Tuning a minibinder against magnesium-dependent phosphatase-1

The target is a bacterial magnesium-dependent phosphatase-1: MSFRLFVFDLDETLWCVDQVGVDPFEGPFELEGSHLARSEKSTVELRPGIRKLLRAIHRSGGLVSLVCRSEEETCNEVLEIFGIRDRFFYPRYGLQEKGEAILEILAEIHKRLGVVISPKEVLLVDDAVANLVEAKRVGARALLYGRDIRNLSELQKWVT

The starting design is a 65-residue minibinder: GHELLLSMKPRTDEGFAIYVRLFGYMLADLAEAAADGDDDSDAVRRLYREAKRALERRIEAWRRR

The predicted pose of the binder on its target:
Amino acid sequence: MSFRLFVFDLDETLWCVDQVGVDPFEGPFELEGSHLARSEKSTVELRPGIRKLLRAIHRSGGLVSLVCRSEEETCNEVLEIFGIRDRFFYPRYGLQEKGEAILEILAEIHKRLGVVISPKEVLLVDDAVANLVEAKRVGARALLYGRDIRNLSELQKWVT
Amino acid sequence: GHELLLSMKPRTDEGFAIYVRLFGYMLADLAEAAADGDDDSDAVRRLYREAKRALERRIEAWRRR
């Protein structure tokens, strides 16, 4: 089975967030090396292998998106600092049920690109079991980061 | 793998711009592979030229509609 759309959670899946206190994850951020973005209150560490993985997906003709609980402006800033924002088609932000978000992404793909992608051609990668359940309910396949895969390079076998 | 890109039918200028960007990622990765100069570099260079030509034809066709 080949997948046409790869959907990622951000926090604890594509990157790790370390922040001071309970305040919102906020900038401004500065890039340190190629994998670390730092602000006064937050440090975001990009997981190894994500840039190579995104290139492999796009080289194969697949699409990439994300569904993230954090605020749009802050997430976009960090994604742009890491140089990967443009890799994600139609990111979804905020407190949203993952299955619903997936269906919205598929509808937008059809609207803008004129193709129909079935939910069963979607792979979600997320670190929370509840999110996997939500994705599977709409017919998507899902992998639990930290159990089903332990690093992002393991996803290469699903990229055709 | 490239079948999805080839099946895309953008309906608006915004959708077409997205399509061109996605196709551009594929071309950039092919150009990088061709520059490595391995045993398959001639085949990769040929694929790059064919893909680039196909994209140019799609852009030209879009402008005429």

The site on the target has a hydrophobic patch made of L63, F89, L113, V115 and I117. Around it lie H58, G61, D86 and several basic residues, including R4, R55, R59, R87 and R112. The binder meets this surface with its first two helices and the loop between them.

All structures and binding outcomes here come from prediction, and none has been measured. Each variant is built on and compared with the working design, meaning the best design so far.

Variant 1. Y19F removes the hydroxyl from a helix 2 tyrosine that only grazes target L113. On a first computed look, the mutation seems to help binding. F19 makes the same glancing contact, so the interface does not explain the gain. Y19F enters the working design.

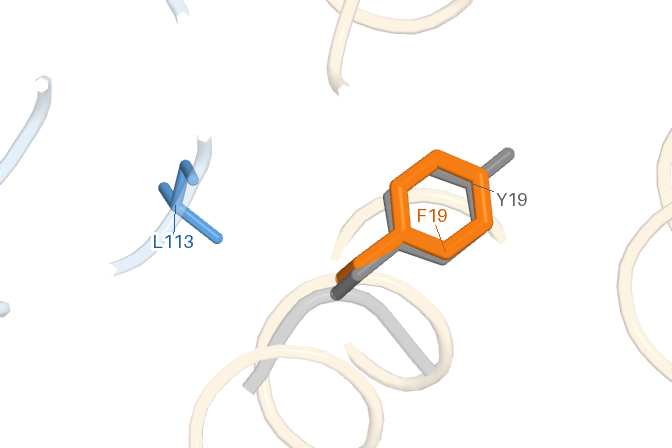
Y19F beside target L113, with the old side chain in gray, the new one in orange and target residues in blue. Dashes in these pictures mark polar contacts in a single prediction; the discussion ignores those that don't recur across predictions.

Variant 2. L4D and L5K put charges on helix 1, where L4 rests against target R4, L63, V115 and I117, and L5 against target G61. The pair is predicted to weaken binding greatly. The variant has no reliable placement on the target. Charged groups probably pay heavily for shedding water at this hydrophobic patch, though neither mutation can be blamed alone. Both leucines stay.

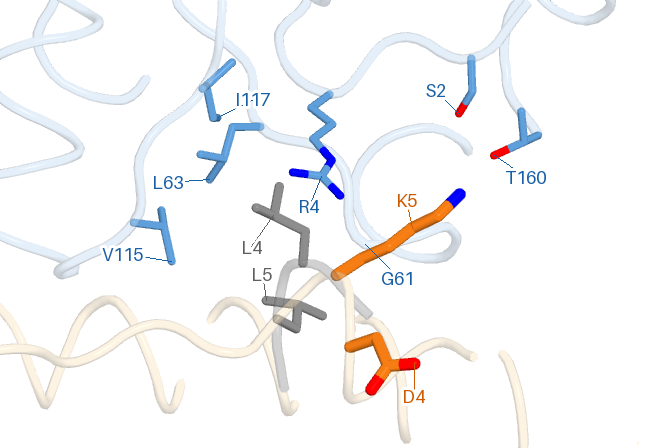
L4D and L5K laid onto the earlier design's pose, near target R4, G61, L63, V115 and I117.

Variant 3. E14Y and Y25L both alter helix 2, where E14 forms a salt bridge with target R112 and Y25 lies against target H58 and R87. Against the working design, modelled binding is much stronger. Y14 now lies along R112, and L25 keeps the contact with H58. Binder L22 gains target L113 and binder M26 gains H58, while binder H2 loses its hydrogen bond to the backbone of target R59. A smaller residue at 25 may let the helix settle closer, but the credit belongs to the pair. Both are carried forward.

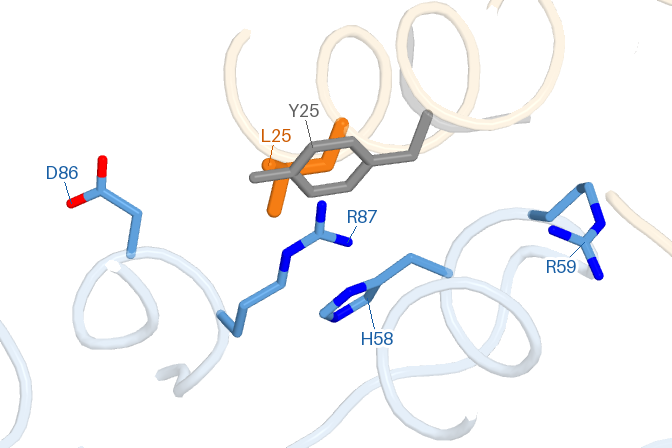
Y25L among target H58, R59, D86 and R87.

Variant 4. F19Y restores the hydroxyl near target L113, and L30R replaces a helix 2 leucine that leans on target R59. For predicted binding, the combination is very harmful. Y19 still only brushes L113, while R30 touches R59 and hydrogen bonds to its backbone. Undoing variant 1 probably costs something, and setting one arginine beside another may add repulsion. Neither mutation is kept.

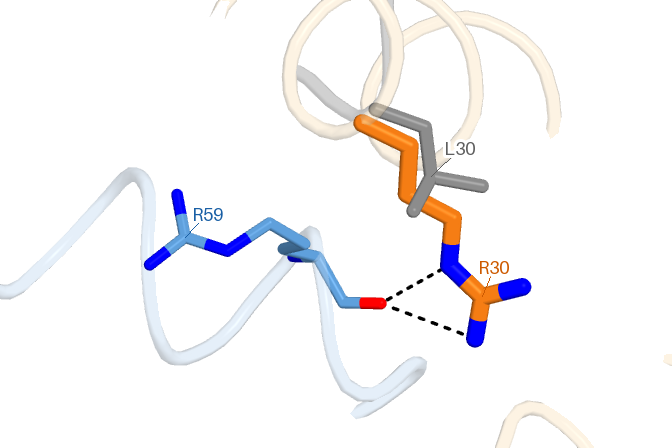
L30R next to target R59.

Variant 5. D38E lengthens an acidic loop residue that has no lasting contact with the target. In the model, it seems binding-neutral. E38 just reaches target R59, presumably too lightly to matter, and the working design keeps D38.

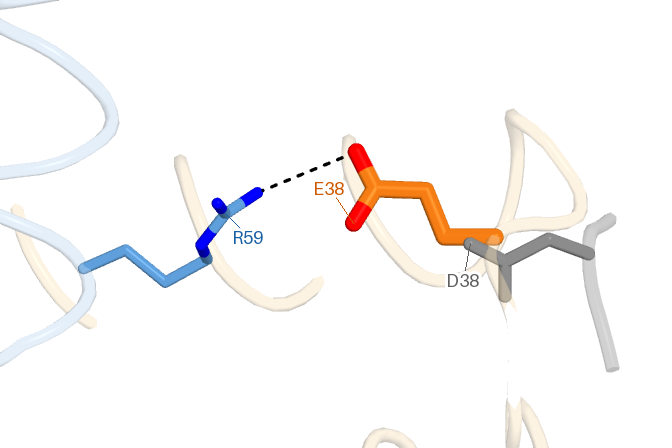
D38E with target R59.

Variant 6. M8F changes the loop methionine that sits on target L63, L113 and V115, and E32Q neutralizes the helix 2 glutamate paired with target R55. Together they sharply weaken predicted binding. F8 touches the same residues, but binder L4 loses target V115 and I117, and Q32 holds no steady contact. The rigid ring may crowd L4 off the patch, the lost salt bridge may matter, or both. The pair is dropped.

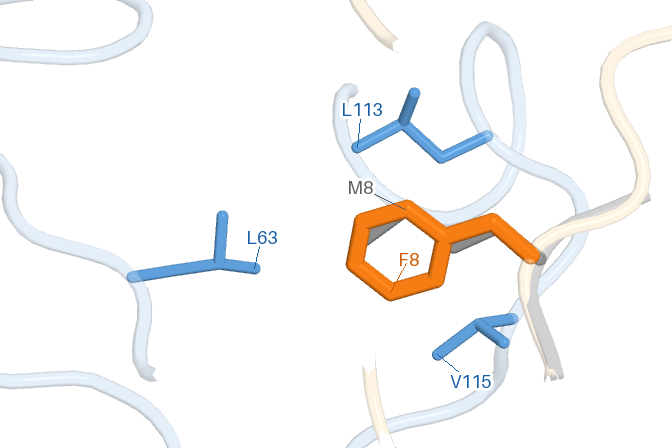
M8F against target L63, L113 and V115.

Variant 7. L4F enlarges the helix 1 leucine that contacts target R4, L63, V115 and I117. Compared with the working design, computed binding is about equivalent. F4 keeps all those partners, which suggests that either an aliphatic or an aromatic side chain can cover this spot. L4 stays.

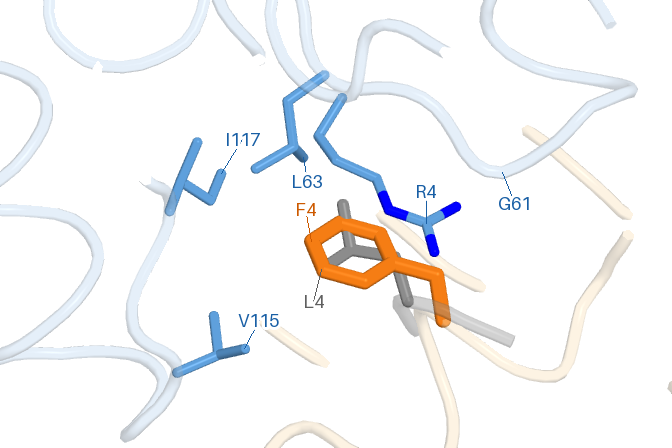
L4F among target R4, G61, L63, V115 and I117.

Variant 8. M26F puts a ring in place of the helix 2 methionine lying across target H58 and R59. For binding, the mutation is predicted to be harmful. F26 keeps R59 but loses H58. A flexible chain may fit this particular design better, although the lost contact does not establish the cause. M26 is retained.

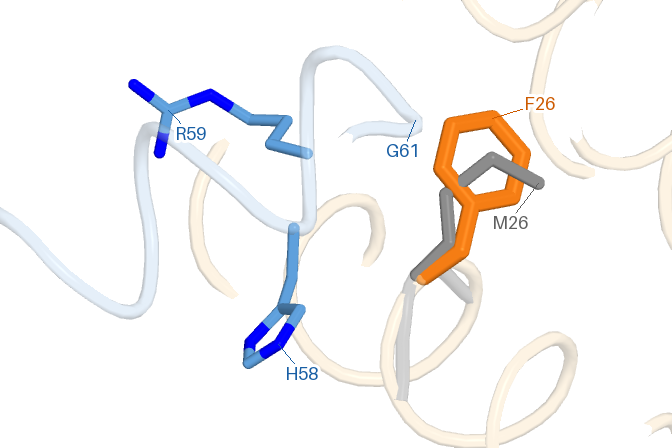
M26F near target H58, R59 and G61.

Variant 9. L30W swaps the helix 2 leucine on target R59 for the largest side chain. The prediction suggests that this hurts binding. W30 hydrogen bonds to the backbone of R59 but no longer packs against the residue. R30 made such a bond in variant 4 too, so it appears to be a poor substitute for leucine's compact nonpolar contact. L30 stays.

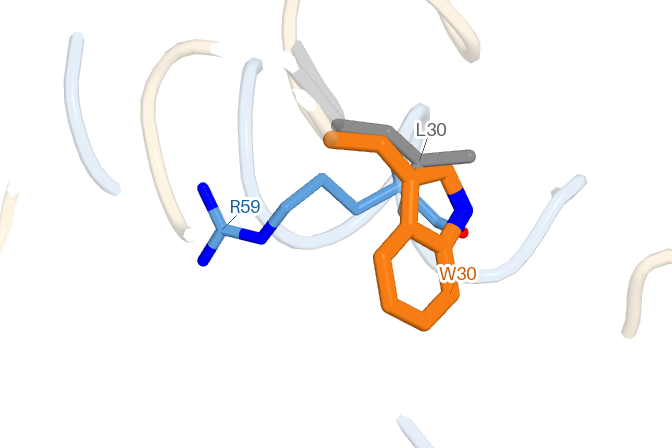
L30W beside target R59.

Variant 10. G15D and D29A add an acid at one end of helix 2 and remove one farther along. G15 only skims target R112 and L113, while D29 touches target R55 and R59 and forms a salt bridge with target R87. The pair strengthens predicted binding. D15 lies against R112 and forms a salt bridge with it, and A29 nestles among target R55, H58 and R59. Binder L22 gains target F89, while binder I18 loses L113. The new charge pair, the close fit of alanine, or both may outweigh the lost bridge. Both mutations join the working design.

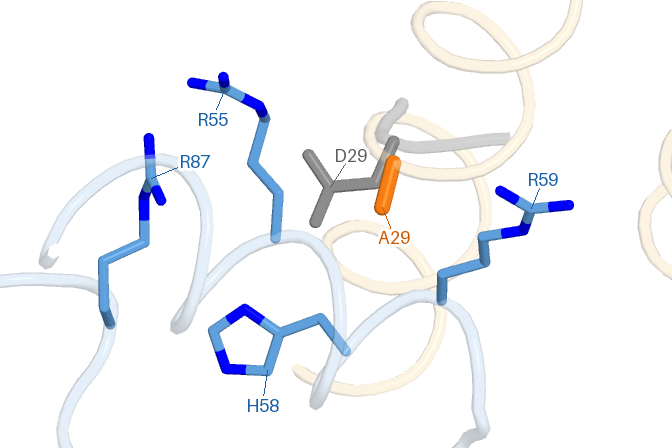
D29A among target R55, H58, R59 and R87.

Variant 11. K9R changes a loop residue whose backbone hydrogen bonds to the backbone of target L113. Set against the working design, it is expected to bind about equally. The bond persists, and since it uses no side-chain atoms, exchanging one basic residue for another probably matters little. K9 stays.

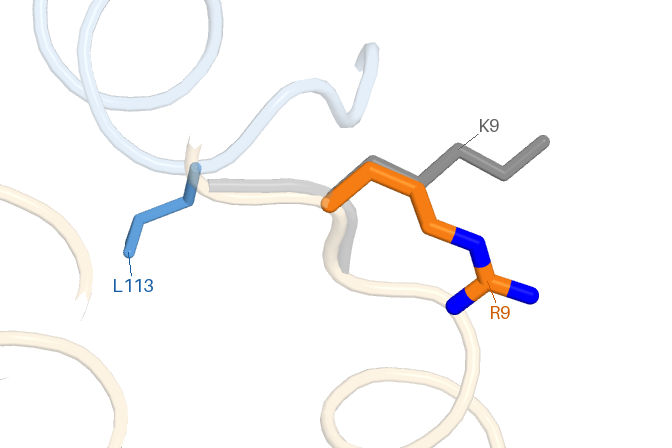
K9R with target L113.

Variant 12. M26Y replaces the methionine that now touches target H58, R59 and G61, and D38E alters the loop aspartate, which has no steady partner. For modelled binding, the pair is inconsequential. Y26 keeps R59 and G61, and E38 stays unengaged. Binder L4 loses target I117 and binder L5 loses G61, so the contacts do not explain why the result holds level. Neither mutation is adopted.

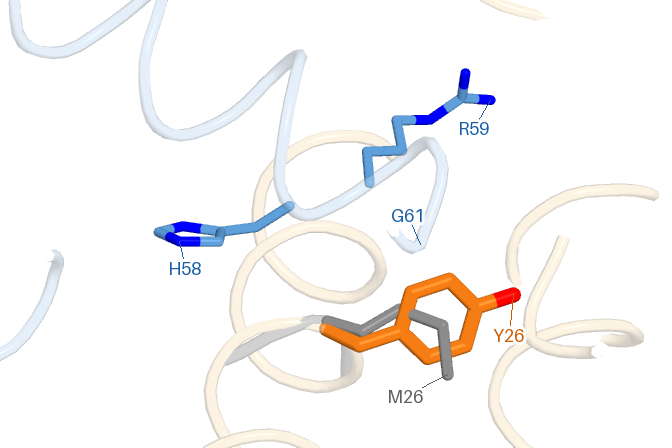
M26Y near target H58, R59 and G61.

Variant 13. I18E and R21H lie on helix 2, where I18 contacts target F89 and R112, and R21 hardly reaches target D86. As computed, they seem binding-neutral. E18 keeps both partners, and H21 rests on D86 and hydrogen bonds to its backbone. Binder Y14 gains a backbone hydrogen bond with R112, while binder L22 loses F89. The gains and losses may cancel, and the working design is unchanged.

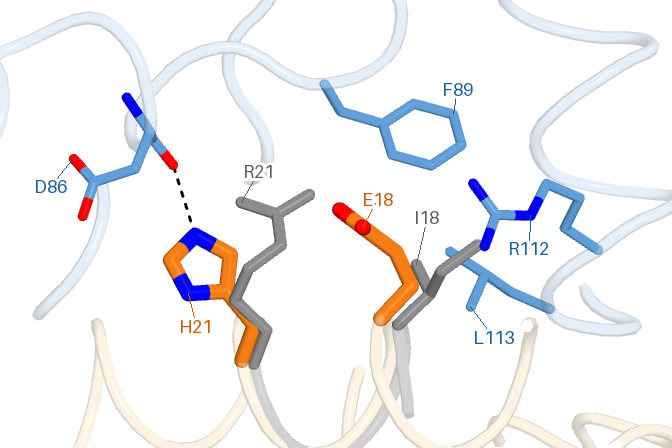
I18E and R21H with target D86, F89, R112 and L113.

Variant 14. H2Y changes a helix 1 histidine in faint contact with target R59 and S60, and M26E puts an acid where methionine covers target H58, R59 and G61. The mutations weaken binding in the model. Y2 has no stable contact, while E26 keeps R59 and hydrogen bonds to the backbone of G61. Binder L5 loses G61 and binder L22 loses target F89. Partly burying a charge at 26 could be costly, though H2Y may contribute. Both are discarded.

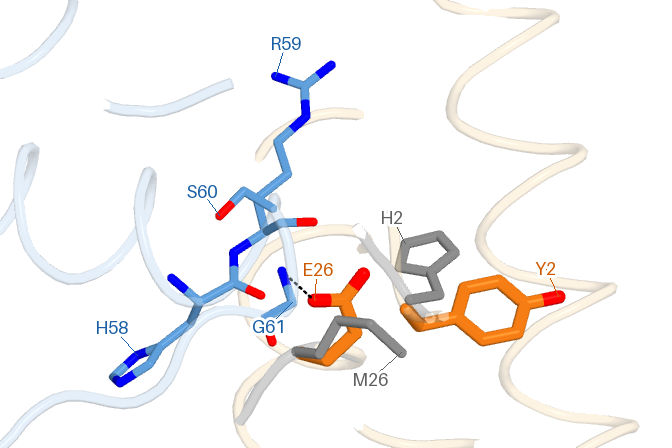
M26E and H2Y near target H58, R59, S60 and G61.

Variant 15. H2Q replaces the same histidine near target R59 and S60, and D15Q removes the helix 2 charge that pairs with target R112. Relative to the working design, predicted binding is far weaker. No trustworthy bound arrangement emerges, so there are no new contacts to read. Losing the salt bridge is a plausible factor, but earlier designs docked with glycine at 15, so glutamine's bulk or the change at 2 may also matter. H2 and D15 stay.

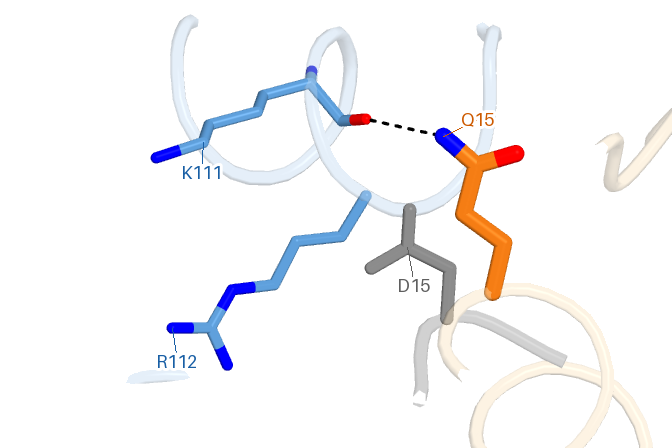
D15Q with target K111 and R112.

Variant 16. K9R and D38E combine conservative loop mutations, the first at the backbone link to target L113 and the second at a position with no regular target contact. Their computed effect on binding is negligible. R9 keeps the link and E38 finds no partner, in line with the neutral result for each alone. Neither is carried forward.

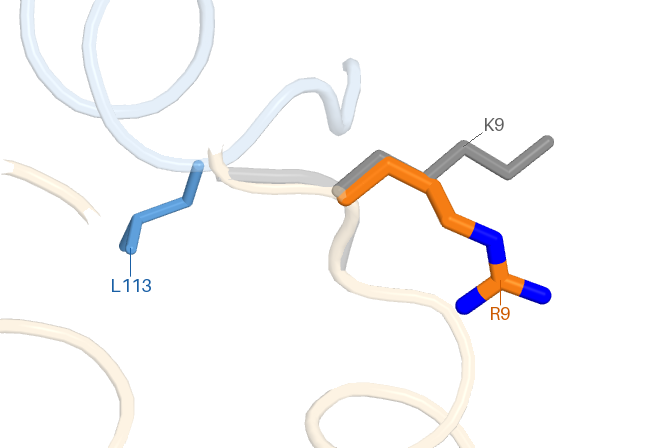
K9R beside target L113.

Variant 17. L4F and M26Y add a ring to each of the first two helices. L4 contacts target R4, L63, V115 and I117, and M26 contacts target H58, R59 and G61. In the prediction, the pair seems to make little difference to binding. F4 loses L63, Y26 holds only R59, and binder L22 loses target F89. The broader rings may make up for touching fewer residues. The working design stays as it is.

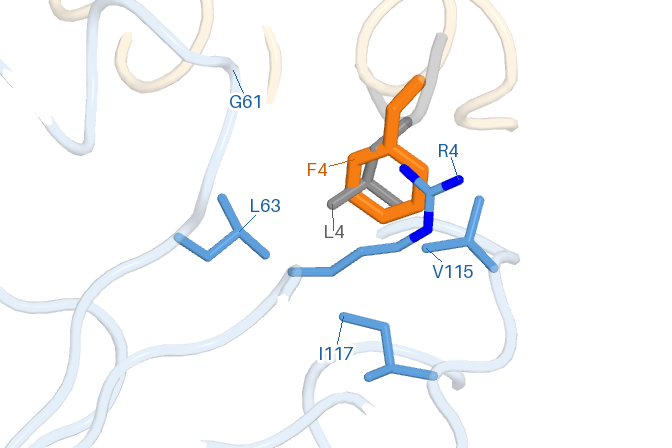
L4F with target R4, G61, L63, V115 and I117.

Variant 18. K9R, at the backbone link to target L113, comes with R21H, where arginine lightly brushes target D86. They leave predicted binding essentially unchanged. R9 preserves the link, and H21 again contacts D86 and bonds to its backbone. That bond may do little more than replace one with water. Neither mutation is kept.

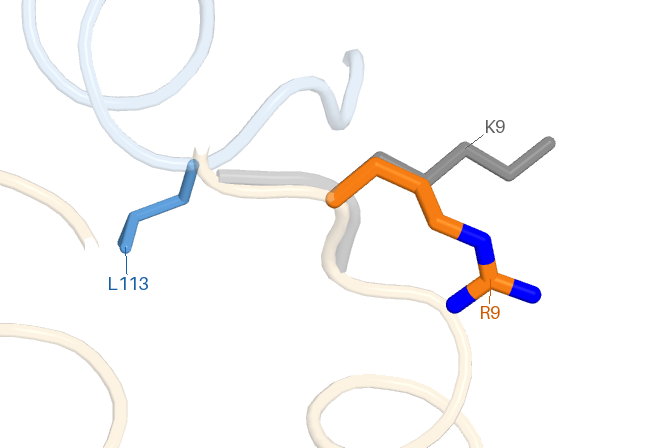
K9R next to target L113.

Variant 19. M26Y alone replaces the methionine on target H58, R59 and G61. Beside the working design, expected binding is about the same. As in variant 12, Y26 keeps R59 and G61, while binder L4 loses target I117 and binder L5 loses G61. Tyrosine gives up H58 without a clear penalty, so neither that loss nor ring size alone explains M26F, which was made in an earlier working design. M26 remains.

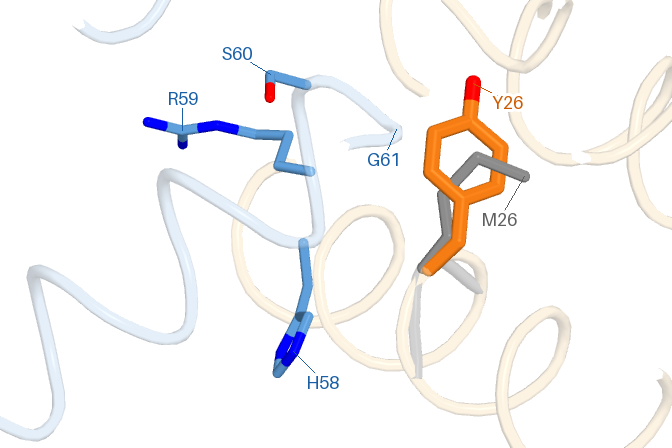
M26Y among target H58, R59, S60 and G61.

The best design overall is variant 10, which carries E14Y, G15D, Y19F, Y25L and D29A. It has a confidently modelled interface and is predicted to bind far better than the start.

Its sequence is: GHELLLSMKPRTDYDFAIFVRLFGLMLAALAEAAADGDDDSDAVRRLYREAKRALERRIEAWRRR

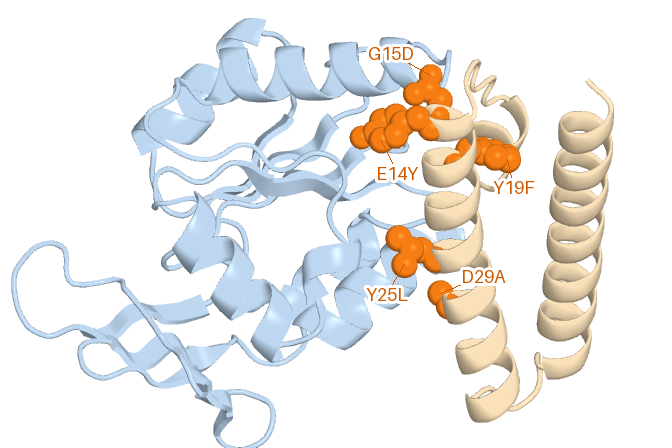
The final complex, with the target in pale blue, the binder in pale orange and side chains that differ from the start as orange spheres.

The predictions favor a binder that covers the target's hydrophobic patch and nearby G61 with nonpolar side chains, here L4, L5, M8 and L22. Binder position 4 accepts leucine or phenylalanine, and position 9, which bonds to target L113 through its backbone, accepts lysine or arginine. Phenylalanine is preferred to tyrosine at 19, for reasons the contacts do not reveal.

Around target R112, the favored binder has tyrosine at 14 and aspartate at 15. Toward target R55, H58 and R59, it has modest nonpolar residues, L25, M26, A29 and L30, with E32 supplying a salt bridge to R55. The choices at 14, 15, 25 and 29 arrived in pairs, so their separate worth is unknown. Together they suggest that the target's arginines offer surfaces to pack against as well as charges to pair with.

The predictions argue against phenylalanine at binder position 26, although tyrosine is tolerated, and against tryptophan at 30. They also disfavor the pairs L4D with L5K, F19Y with L30R, M8F with E32Q, H2Y with M26E, and H2Q with D15Q. Variants that add hydrogen bonds to the target's backbone from 21, 26 or 30 bring no predicted gain, so the better prospect is to preserve the nonpolar packing and the acids that face target R112 and R55.